# Side-chain swaps in a minibinder for the toluene-4-monooxygenase effector

The target is the effector component of the toluene-4-monooxygenase system from Ectopseudomonas mendocina.

Target sequence: STLADQALHNNNVGPIIRAGDLVEPVIETAEIDNPGKEITVEDRRAYVRIAAEGELILTRKTLEEQLGRPFNMQELEINLASFAGQIQADEDQIRFYFDKTM

Starting binder sequence: SDVGLSFEEAQHYFQNLRLLLLDARDFPEEVEVTREDLREIVRVFASALRHIARNEPGKVAAFRRLAAATFDFVPDPVLRRLGKRLLAEAFRRN

All structures and effects on binding are computed, and none has been tested by experiment.

## H12Q + V31F

Is the H12Q + V31F mutant affinity-enhancing, affinity-reducing or neutral?

Prediction: Neutral, so the starting design stays. In the binder's first helix, H12 hydrogen-bonds to target N11 and the backbone of N10. Glutamine bonds to the backbone of target N12 instead and still rests against target F98. The loop swap V31F gives up target L3, which binder V33 picks up. These trades may cancel out.

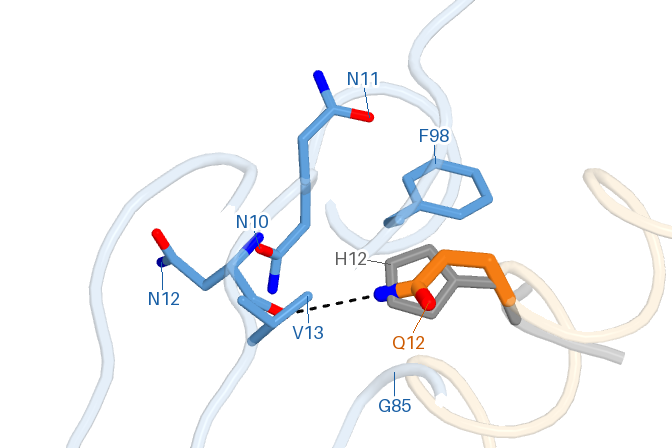
H12Q near target N10, N11, N12 and F98, with the old side chain gray, the new one orange and target residues blue. These views use one predicted model apiece and draw its polar contacts as dashes; the text goes by what most predictions agree on, which may be fewer bonds.

## D23Y + E36Q

How does D23Y + E36Q compare with the best design so far?

Prediction: It probably underperforms by a wide margin. Binder D23, in the first helix, forms salt bridges with target R44 and R49, while E36, in the second, only grazes target T2. The mutant cannot be placed reliably on the target, so its contacts are unknown. Removing the charge that pairs with both arginines is a plausible cause.

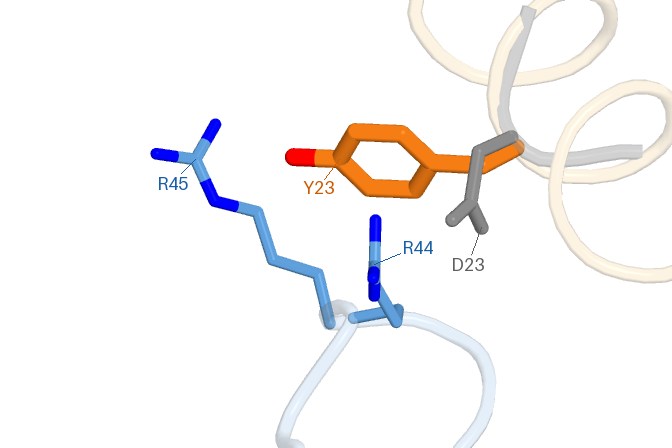
D23Y near target R44 and R45, with the old binder laid onto the new pose.

## D23Q + D37A

Is D23Q + D37A expected to enhance or reduce affinity?

Prediction: It is expected to reduce it. Glutamine hydrogen-bonds to target R44 but, being uncharged, forms neither salt bridge. In the binder's second helix, alanine loses the hydrogen bond from D37 to the backbone of target L3, along with most of the packing there. Either loss could account for the decline.

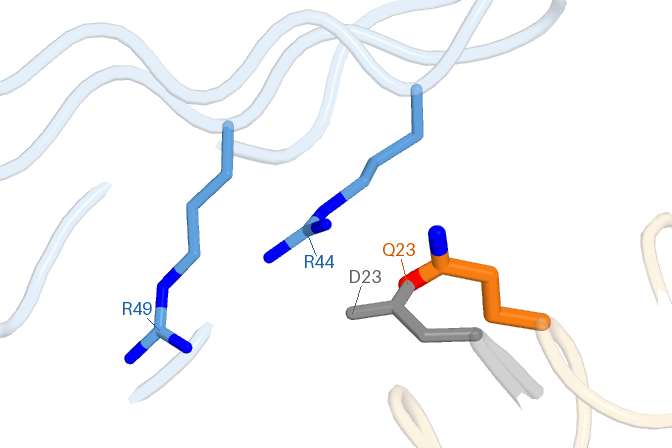
D23Q beside target R44 and R49.

## L20Q

Does L20Q raise binding?

Prediction: It doesn't; modelled binding is flat. Leucine in the first helix lies against target L3 and A7. Glutamine keeps the L3 contact and hydrogen-bonds to target Q6, which may offset the lost nonpolar packing. The starting design remains the best so far.

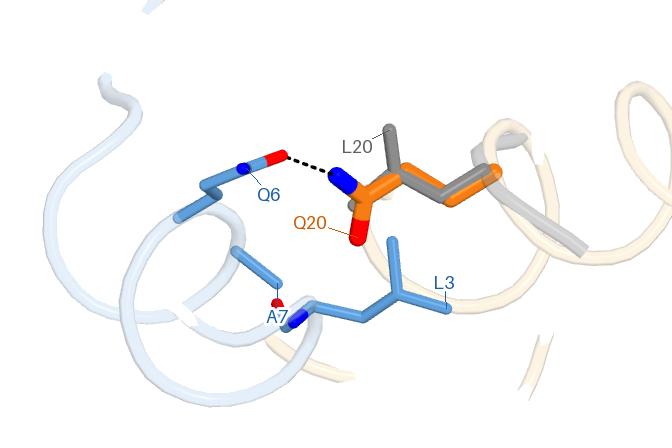
L20Q among target L3, Q6 and A7.

## L19F + V74I

Would you expect L19F + V74I to help the binder engage the target?

Prediction: Yes, it should help, and both swaps are carried forward. Binder L19, in the first helix, sits against target I16 and R49. The larger phenylalanine keeps both and also reaches target A84. Binder loop position 74 makes no lasting target contact before or after, so the ring is the likelier contributor, though the pair does not separate them.

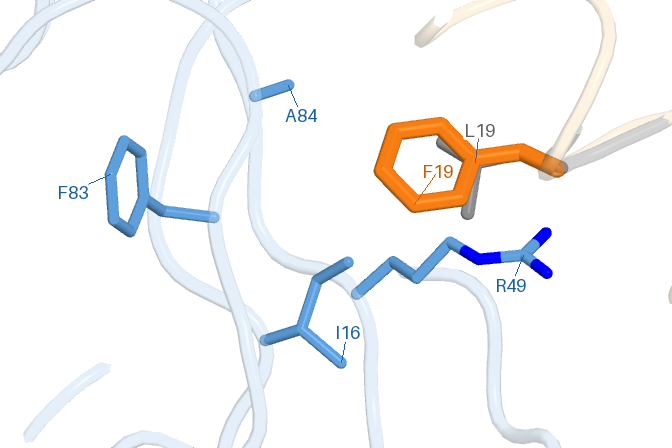
L19F with target I16, R49, F83 and A84.

## E36Q

Should E36Q alone be considered a gain-of-binding mutant?

Prediction: No, its computed effect is neutral, and it is not kept. In the best design so far, E36 touches target T2; glutamine lets go at no apparent cost. This points to D23Y as the damaging half of the earlier pair, although the background now differs.

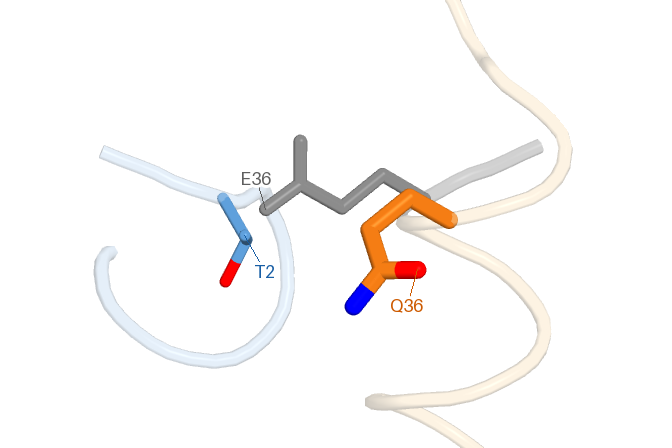
E36Q near target T2.

## L21F

How would you classify L21F: affinity-enhancing, affinity-reducing or neutral?

Prediction: Affinity-enhancing, and it becomes the best design so far. Leucine at this first-helix position only brushes target L3, and phenylalanine has no persistent target contact, so direct contacts do not explain the gain. Elsewhere, binder F27 gains target R45 while a few other contacts lapse. An indirect effect through the binder's own packing is possible.

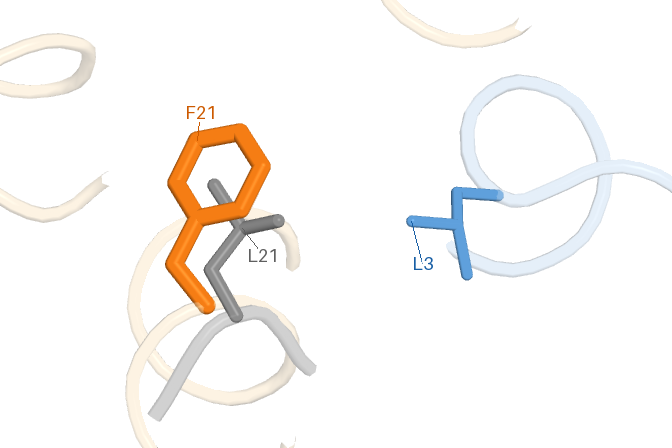
L21F near target L3.

## L17I + F27D

How does L17I + F27D fare against the best design so far?

Prediction: It probably falls far short. In the first helix, isoleucine touches target A7 just as leucine does. In the following loop, F27 lies against target R44 and R45, and aspartate replaces that packing with a salt bridge to R44. Binder E30 loses its own bridge to that arginine, so the new charge may merely displace an existing partner. The two swaps' shares remain unresolved.

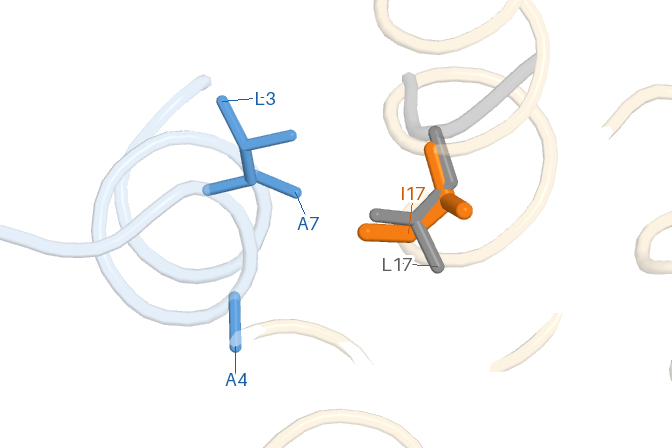
L17I with target L3, A4 and A7.

## Y13F + F19I

Should we expect Y13F + F19I to be affinity-enhancing or affinity-reducing?

Prediction: Expected to be reducing. Binder position 13, in the first helix, contacts target A4, A7 and L8 with or without its hydroxyl. Isoleucine at 19 keeps target I16 and R49 but no longer reaches A84. Its branching close to the backbone may suit this helical site poorly, but neither swap is isolated here.

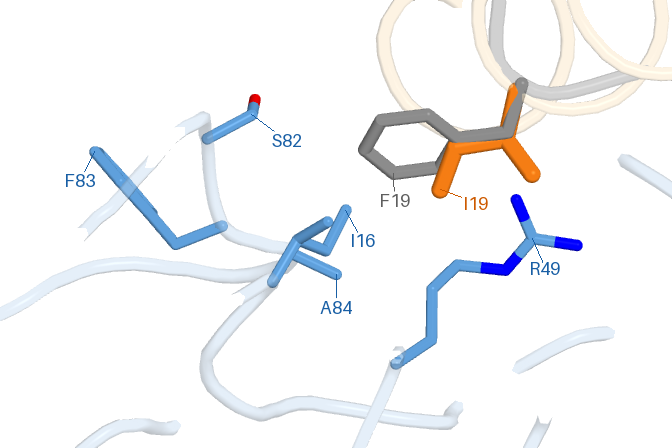
F19I with target I16, R49, S82, F83 and A84.

## G4W + D37F

Does G4W + D37F strengthen binding?

Prediction: It doesn't; it lowers modelled binding sharply. Tryptophan in the binder's opening loop settles against target M102, and phenylalanine at 37 against target L3 and A4. However, the hydrogen bond from D37 to the target backbone disappears, as do those from binder E9 to target T101. Added bulk seems a poor substitute for these polar links.

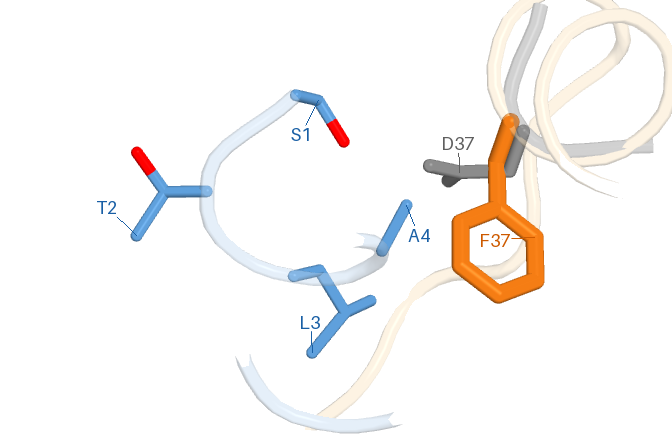
D37F beside target S1, T2, L3 and A4.

## D23E + F27R

Would you expect D23E + F27R to improve engagement?

Prediction: No, it should hinder engagement severely. Glutamate keeps the salt bridge to target R44, loses the one to R49 and lies near the negative target E42. Arginine at 27 hydrogen-bonds to the backbone of target D43 but puts a positive charge beside R44. Binder E30 also loses its bridge, and binder F19 leaves target I16 and A84. Both swaps may upset the charge pairing.

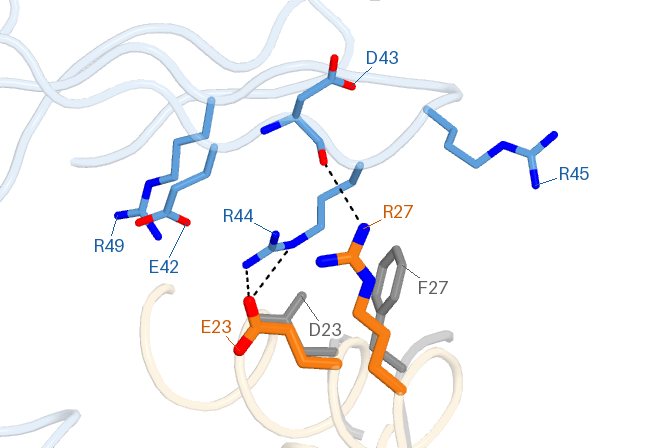
D23E + F27R among target E42, D43, R44, R45 and R49.

## F27E

Does F27E count as a gain-of-binding mutant?

Prediction: No, it is predicted to lose binding. Like aspartate, glutamate bridges to target R44 while binder E30 stops doing so, and the ring's packing against target R44 and R45 is gone. This single swap suggests that an aromatic face, which can lie along an arginine, is worth more here than another acid.

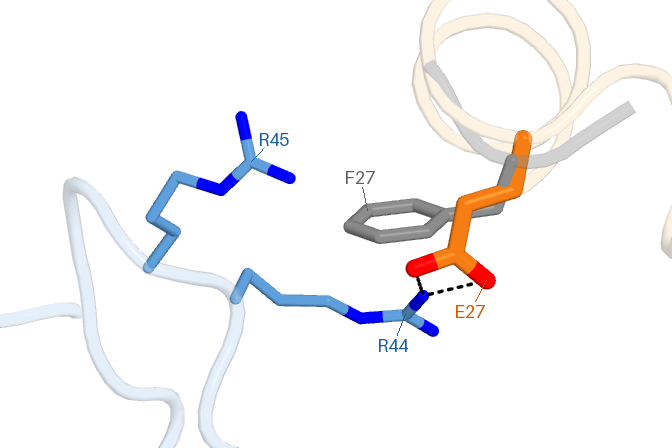
F27E beside target R44 and R45.

## Y13F + L22R

Is Y13F + L22R best classed as affinity-enhancing, affinity-reducing or neutral?

Prediction: Slightly affinity-enhancing, and both swaps are kept. Phenylalanine preserves the tyrosine's contacts with the nonpolar target residues A4, A7 and L8. In the same helix, binder L22 has no stable target contact, and arginine only skims target Y47. The contacts do not explain this small gain, but it makes F19I the likelier culprit in Y13F + F19I.

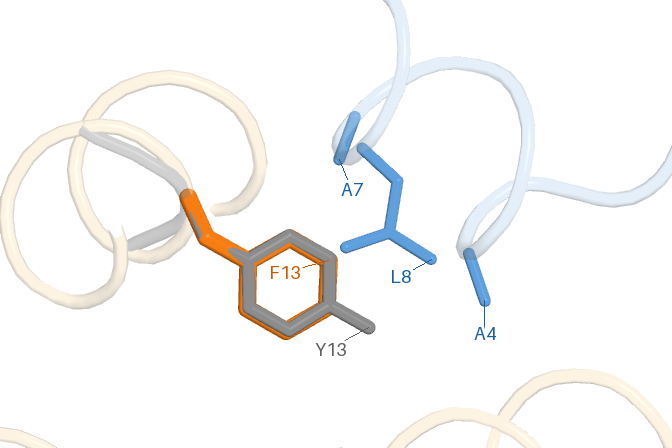
Y13F against target A4, A7 and L8.

## F19Q + G83A

How does F19Q + G83A measure up to the best design so far?

Prediction: It probably matches it, and neither swap is kept. Glutamine retains target R49 but loses I16 and A84, while position 83, in the binder's fourth helix, stays out of regular contact. The contacts leave this tolerance unexplained. Either the ring at 19 is dispensable, or alanine, which favors helices more than glycine does, compensates.

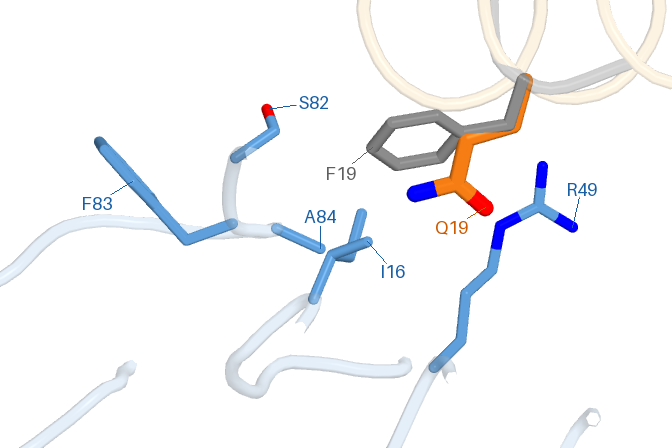
F19Q with target I16, R49, S82, F83 and A84.

## D23E

Is D23E alone expected to enhance or reduce affinity?

Prediction: It is expected to reduce it greatly. The charge is unchanged, but the side chain is one carbon longer. Aspartate bridges target R44 and R49, whereas glutamate holds only R44. The binder also shifts, and its E9 loses target F98 and T101. Together with the tyrosine and glutamine mutants, this suggests that the site needs both negative charge and aspartate's shorter reach.

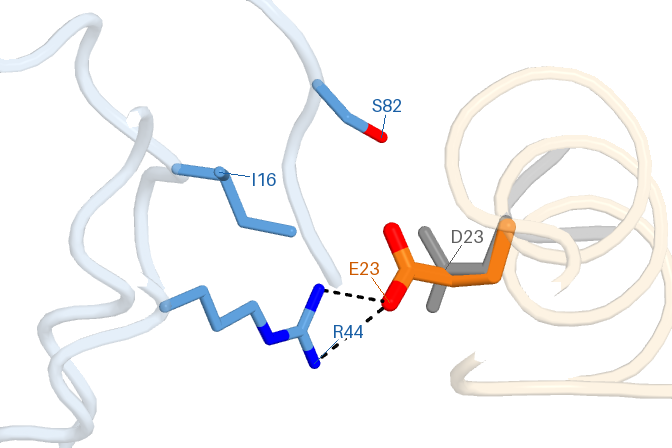
D23E near target I16, R44 and S82, with the old binder laid onto the new pose.

## N16Y + F27D

Does N16Y + F27D raise binding?

Prediction: It doesn't; predicted binding drops steeply. Binder N16, in the first helix, hydrogen-bonds to the backbone of target A7 and N10. Tyrosine touches both residues and target Q6 but makes neither bond. F27D again takes over target R44 from binder E30. Both changes could hurt, and neither can be assigned the whole loss.

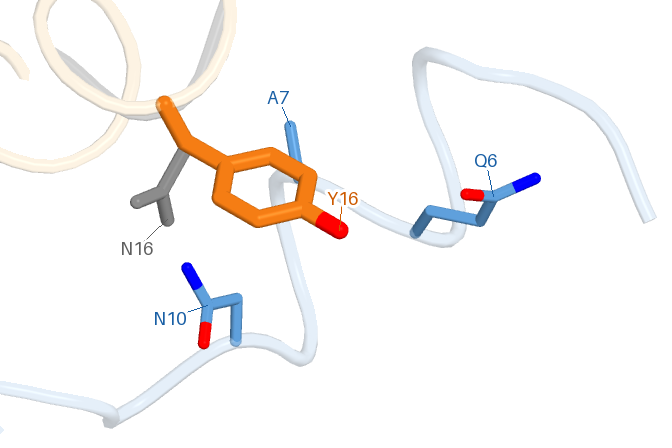
N16Y beside target Q6, A7 and N10.

## The resulting design and what the target wants

The best design overall carries Y13F + L19F + L21F + L22R + V74I. It is predicted to bind far better than the starting design, and its interface is modelled with confidence.

Final binder sequence: SDVGLSFEEAQHFFQNLRFLFRDARDFPEEVEVTREDLREIVRVFASALRHIARNEPGKVAAFRRLAAATFDFIPDPVLRRLGKRLLAEAFRRN

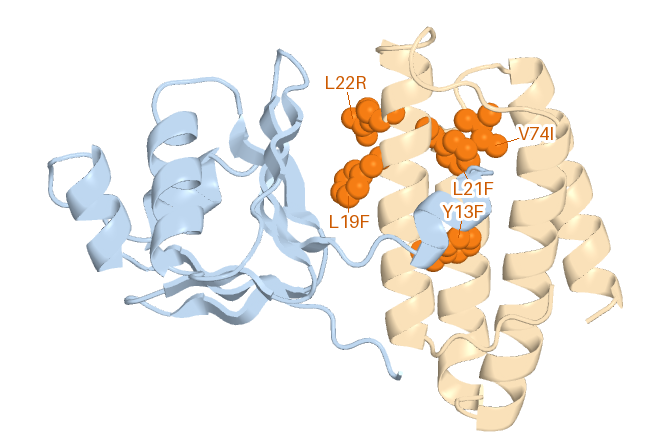
The final complex, with the target pale blue, the binder pale orange and side chains that differ from the start as orange spheres.

The predictions most clearly favor aspartate at binder position 23, pairing with target R44 and R49. Nearby, they prefer phenylalanine at binder position 27, with E30 supplying a further salt bridge to target R44. They also favor keeping binder N16 and D37, small polar residues that bond to the target backbone, although that evidence comes from paired swaps.

Along the binder's first helix, the favored design places phenylalanine at 13 against target A4, A7 and L8, and at 19 against target I16, R49 and A84. Position 19 appears to have some latitude, since glutamine is tolerated alongside G83A. Phenylalanine at 21 helps predicted binding without a steady contact, while binder positions 20 and 36 accept glutamine.

The predictions argue against lengthening or neutralizing binder D23, putting a charge at 27, or trading hydrogen bonds to the target backbone for bulky rings, and more tentatively against isoleucine at 19.